# Substitutions in a nanobody designed against Trichinella glutaredoxin-C8

The starting design is a nanobody that lies across helices of Trichinella glutaredoxin-C8 and runs its CDR3 loop alongside the target's C-terminal strand. All structures and effects on binding described here are computed, not measured.

Target: MSEMARQFILETVQKYPVAVFSKLTCPYCTRVKEMFNFYELPKEKYTIVELDGRPDEELLKEVFQNITGARTVPRIFINGKCIGGCDNMTKLHQSGELGRMLEELGLLTCYFAISFNFTN

Starting nanobody: QLQLVETGGGLVKPGGSLRLSCVVSGFTIRYMWFAWVRQAPGKELEWVSTIEVFSGETYYEDSVRGRFTISTDNAKNTLYLQMSSLKPEDTAVYYCARVLRRGNRLLLASGPWGQGTQVTVSS

Here is the predicted structure of the unmutated complex.
Amino acid sequence: MSEMARQFILETVQKYPVAVFSKLTCPYCTRVKEMFNFYELPKEKYTIVELDGRPDEELLKEVFQNITGARTVPRIFINGKCIGGCDNMTKLHQSGELGRMLEELGLLTCYFAISFNFTN
Amino acid sequence: QLQLVETGGGLVKPGGSLRLSCVVSGFTIRYMWFAWVRQAPGKELEWVSTIEVFSGETYYEDSVRGRFTISTDNAKNTLYLQMSSLKPEDTAVYYCARVLRRGNRLLLASGPWGQGTQVTVSS
């Protein structure tokens, strides 16, 4: 496992409260980026690292496997912790848990609460 | 750029019906949460209805439940509010807006907003 690849990932997820490791050719990565775009995160708090054409792609995936238990993209980190891939994020988005997590981090600057509860 | 354009308002008698449209451009609606909200003159914004477009789940304020129906046409990137059994207290400017779910509460986007569409229910 390359120490440089590990250091890059760790520095990235520490610098950005939301970090997505992605490939432009991956439909699941596109879905994740569309969902995050919906939240209008401050650009200094959100980064997308595209792996396409990187010479270190396989080393990065080895680090993903070791750190998160999966080497696939998208790999999604919030507050330095991996939340998984597209399916994991979709569940958090639909349940409102992703919104709660992002709000707790102070990242929902373009939204304000409406005082009402809802039920199905 | 995200834009929301509301149409379909008008003057209608009590008991009448209208269908409001909200054409969304700049984003696909498929992964989004949207609401209809309304504002009567001199009053605060009132939440009317919400849809989670991906699942099709819908939610309604108690005063409109059974009278209003929120829906989408994903091919046209458009939301609708079918209103029936209209009452004078439904008179307002209606806006469609992006919302987020936070647990069992909603967060309303600060913008961008459309011009809204006026609904007037008058005997």

Numbering is sequential along each chain rather than by an antibody scheme, and residues belong to the binder unless marked as the target's. M32, W33, R98 and L100 gather around target F38. R98 and R102 form salt bridges with target E40 and E103, respectively, while L106, L108 and S110 make backbone hydrogen bonds along target C110 to I114.

1. M32L/V99Y leaves predicted affinity about the same. In CDR1, L32 keeps methionine's contact with target F38 and adds target M35, which Y31 loses. In CDR3, Y99 only grazes target F38 and Y111, as valine did, so the larger ring seems to add little. The starting design is kept.

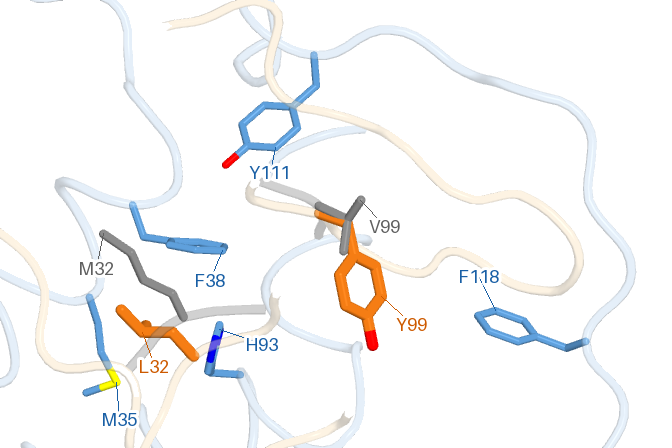
M32L/V99Y near target M35, F38 and Y111, with old side chains gray, new ones orange and target residues blue. Each close-up shows one of several predicted models, with close polar atoms joined by dashes; the text counts only contacts that most of the models share.

2. F54L/R98K raises predicted affinity and becomes the best design so far. In CDR3, lysine preserves arginine's positive charge, its salt bridge to target E40 and its hydrogen bonds. In CDR2, the smaller L54 eases away from target T90 and Q94, while E52 and R101 gain hydrogen bonds to that glutamine. Removing the ring may admit these polar partners, but neither substitution is tested alone.

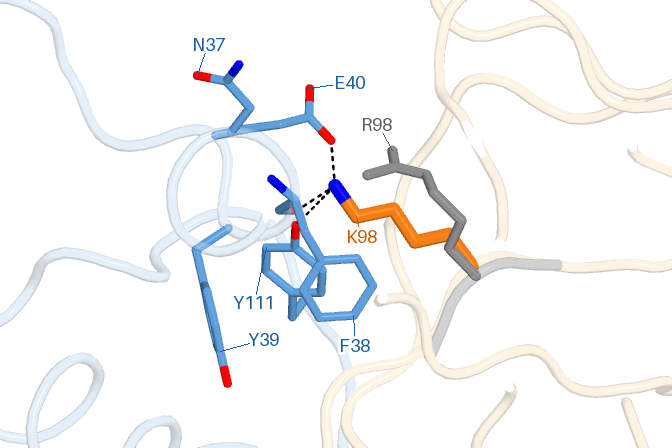
R98K beside target F38, E40 and Y111.

3. Y31Q/L106R is disfavored by the calculation. In CDR1, glutamine hydrogen-bonds to target E34 but gives up tyrosine's contact with target M35. CDR3 position 106 touches the target only lightly with either side chain, yet L108 and S110 lose their backbone bonds to it. Either loss could contribute.

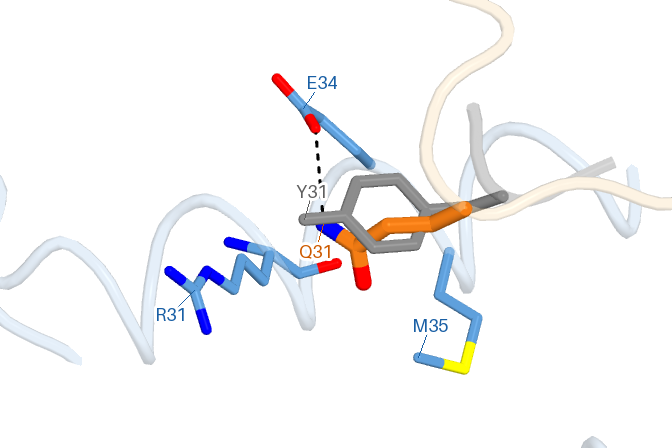
Y31Q with target R31, E34 and M35.

4. L107M makes no appreciable difference to predicted affinity and is not kept. Both side chains rest against target Y111 from CDR3, suggesting that either medium-sized hydrophobic residue serves here.

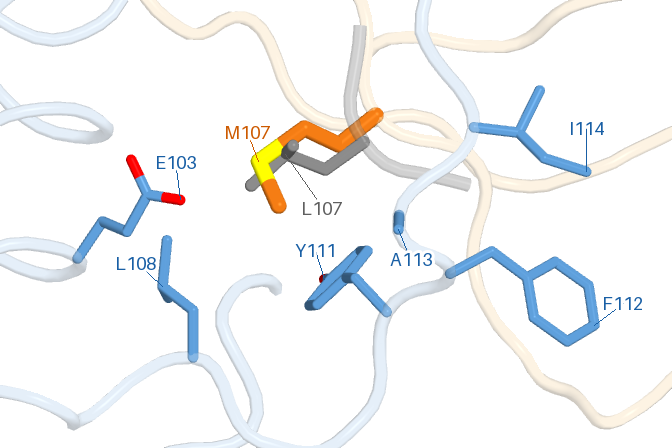
L107M near target E103, Y111 and F112.

5. With S55T/A109E, predicted affinity falls. CDR2 position 55 skims target Q94 before and after, although E52 loses its hydrogen bond there. In CDR3, E109 retains alanine's contact with target Y111 but brings a negative charge close to target E40. Repulsion is a plausible cause, though the pair does not isolate it.

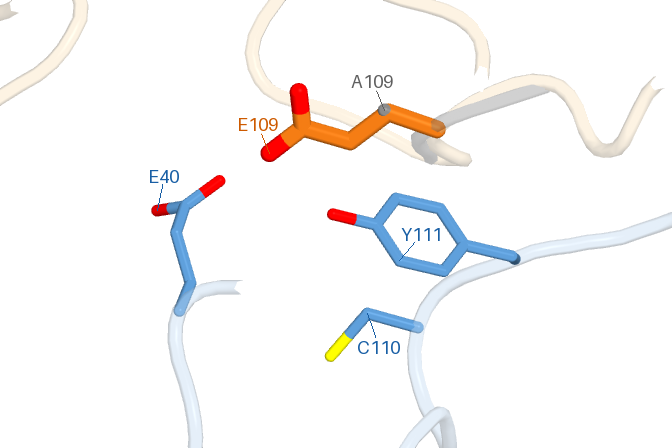
A109E beside target E40, C110 and Y111.

6. A109I lowers predicted affinity. Alanine sits snugly against target Y111, whereas isoleucine only brushes it, and L100 loses its contact with that ring too. Together with the glutamate mutant, this suggests that position 109 has room for only a small side chain.

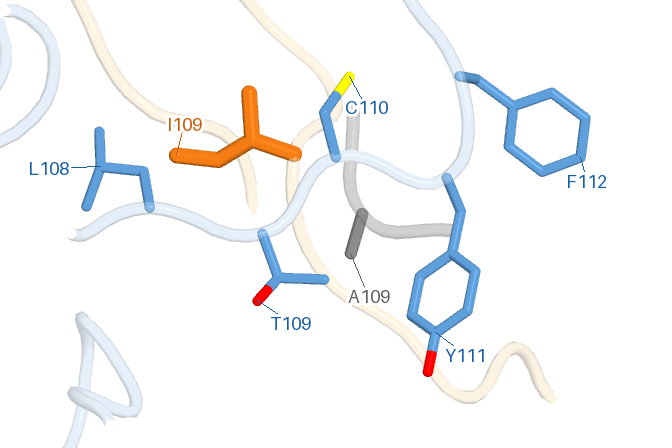
A109I with target C110, Y111 and F112.

7. After F27Y, predicted affinity is essentially unchanged, and phenylalanine stays. This CDR1 ring still lies against target N37 but no longer against target E40. The added hydroxyl gains no hydrogen bond to the target.

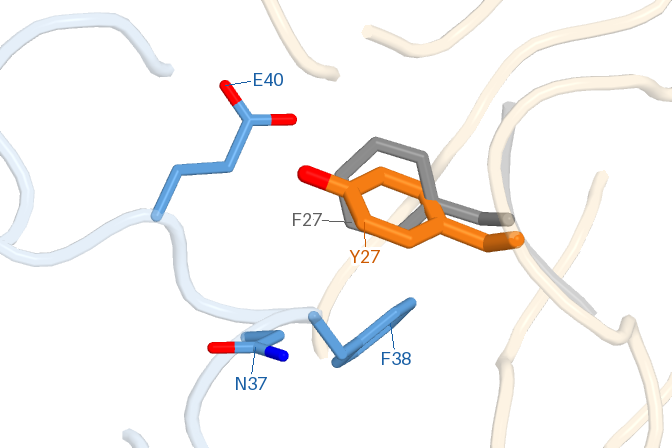
F27Y near target N37, F38 and E40.

8. W33I/N104V is strongly disfavored by the calculation. In CDR1, isoleucine keeps tryptophan's contact with target F38 but not with target Q94, which also loses its bond to E52. Position 104 in CDR3, previously in loose contact, gains a backbone bond to target F118. Losing the broad aromatic ring may outweigh that gain, though valine could carry its own cost.

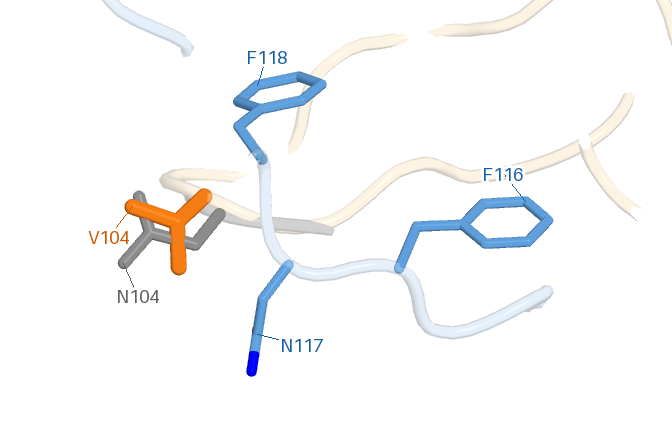
N104V alongside target F116, N117 and F118.

9. T28N/W33Y holds predicted affinity about level and is not carried forward. In CDR1, position 28 loses a faint contact with target E34. Y33 lies against target F38 and H93 and hydrogen-bonds to the backbone of target Q94, so another aromatic ring appears able to stand in for tryptophan.

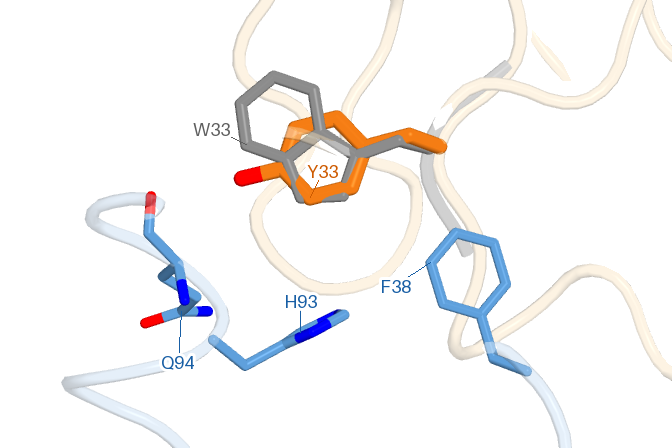
W33Y with target F38, H93 and Q94.

10. With M32Y/L100G/R105K, predicted affinity falls sharply. The mutant cannot be placed reliably on the target, so its new contacts are unknown. Previously, M32 met target F38, R105 in CDR3 grazed target F116, and L100 nestled among target F38, Y39, L108 and Y111. Glycine would leave that hydrophobic patch uncovered and loosen CDR3, a likely explanation that these combined substitutions cannot confirm.

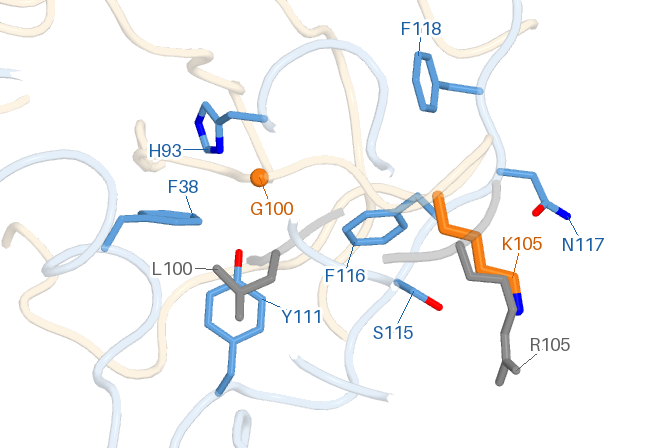
L100G/R105K with target F38, Y111 and F116.

11. The calculation disfavors T28N/M32H. Position 28 remains at the fringe, near target E34. Histidine keeps the contact with target F38 and reaches target M35, but Y31 loses that methionine and E52 loses its bond to target Q94. Since T28N and M32L each appeared in neutral mutants, the polar histidine in hydrophobic surroundings is the likelier cause.

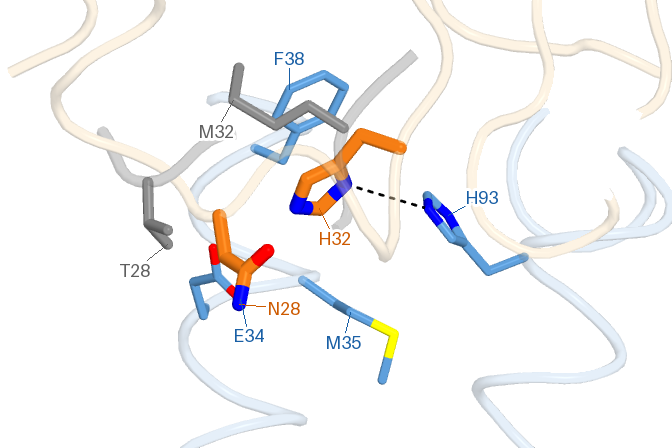
T28N/M32H near target E34, M35 and F38.

12. Predicted affinity falls for W33L/G103H. Leucine gives up tryptophan's contacts with target F38 and Q94, and the E52 hydrogen bond disappears again. In CDR3, histidine trades glycine's backbone bond to target G96 for contacts with target E97 and R100. The result fits an aromatic preference at position 33, although replacing the flexible glycine may also matter.

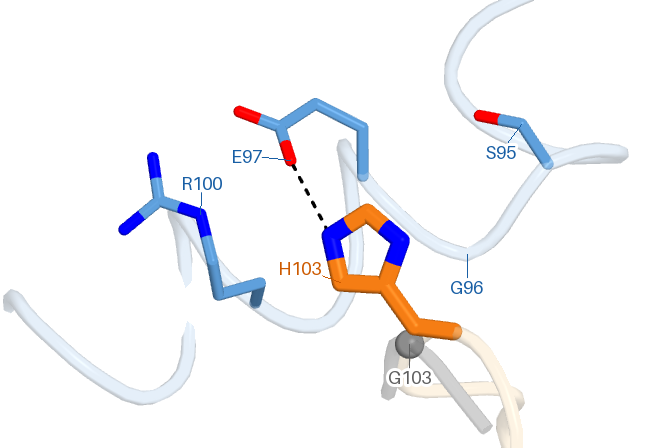
G103H beside target G96, E97 and R100.

13. K98N/L106I/L108V brings a large fall in predicted affinity. No dependable model of the complex emerges, leaving only the old contacts to reason from. Asparagine is short and neutral, so it cannot reproduce lysine's salt bridge to target E40. Valine might also lose L108's hold on target I114, whereas L106 had only glancing contacts to lose.

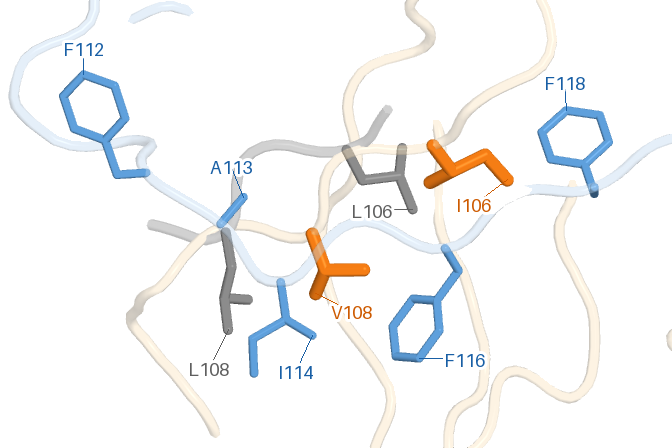
L106I/L108V along target F112, I114 and F116.

14. Y31V/L100I/L108Q is favored by the calculation and becomes the best design so far. V31 keeps tyrosine's contacts with target E34, M35 and H93 but releases target R31, which L54 now meets. R30 gains a salt bridge to target E34, and W33 a hydrogen bond to the backbone of target H93, perhaps because the smaller valine lets CDR1 settle. I100 covers the same hydrophobic patch as leucine. Q108 loses side-chain contact with target I114, and its backbone bond moves there from target F112. This mutant alone cannot apportion the gain.

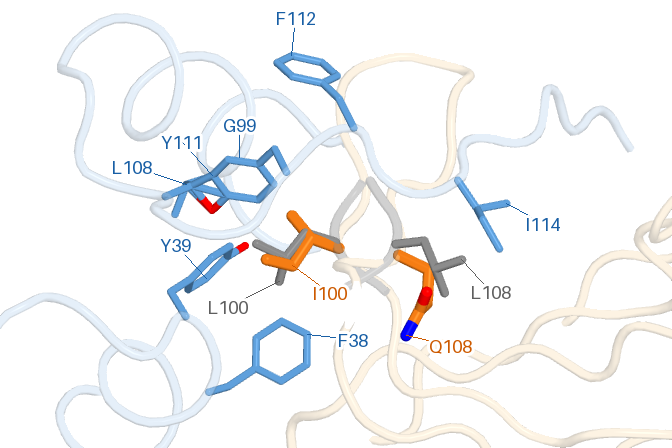
L100I/L108Q with target F38, Y39, Y111, F112 and I114.

15. With Q108L, predicted affinity rises, and the substitution is kept. The restored leucine regains the backbone bond to target F112 and lies against target F112, I114 and F116, a nonpolar surface that probably suits it better than glutamine. The previous gain therefore appears to come from Y31V/L100I, despite L108Q.

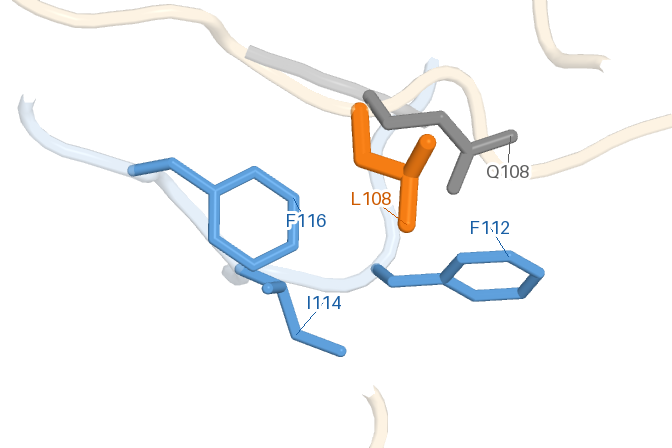
Q108L beside target F112, I114 and F116.

The best design overall carries Y31V/F54L/R98K/L100I, and its predicted affinity is far above that of the start, with a confidently modelled interface.

Final nanobody: QLQLVETGGGLVKPGGSLRLSCVVSGFTIRVMWFAWVRQAPGKELEWVSTIEVLSGETYYEDSVRGRFTISTDNAKNTLYLQMSSLKPEDTAVYYCAKVIRRGNRLLLASGPWGQGTQVTVSS

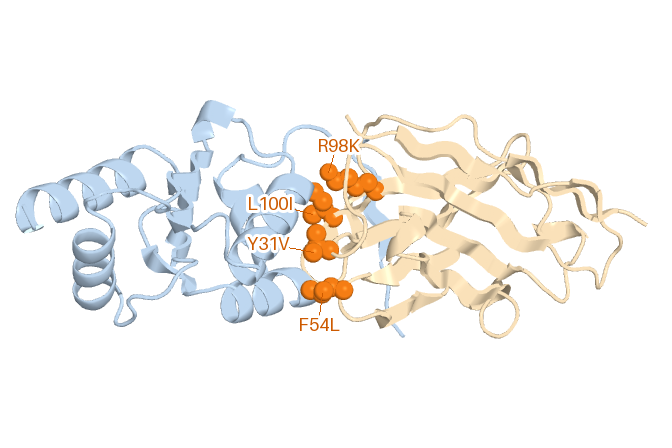
The final complex, with the target pale blue, the binder pale orange and side chains that differ from the start as orange spheres.

The predictions favor a binder that covers the patch around target F38 with a branched hydrophobic residue at 100, an aromatic ring at 33, and methionine or leucine at 32. Along the target's C-terminal stretch, they favor backbone pairing, leucine at 108, leucine or methionine at 107, and a small alanine at 109. Polar contacts border these surfaces: a positive residue at 98 meets target E40, R30 meets target E34, R102 meets target E103, and E52 meets target Q94. Smaller aliphatic residues at 31 and 54 are favored in the combinations tried.

The calculations argue against bulk at 109 and glutamine at 108. Less directly, since these came with other substitutions, they argue against negative charge near target E40, histidine at 32 or 103, and removing the ring at 33, the charge at 98 or the side chain at 100.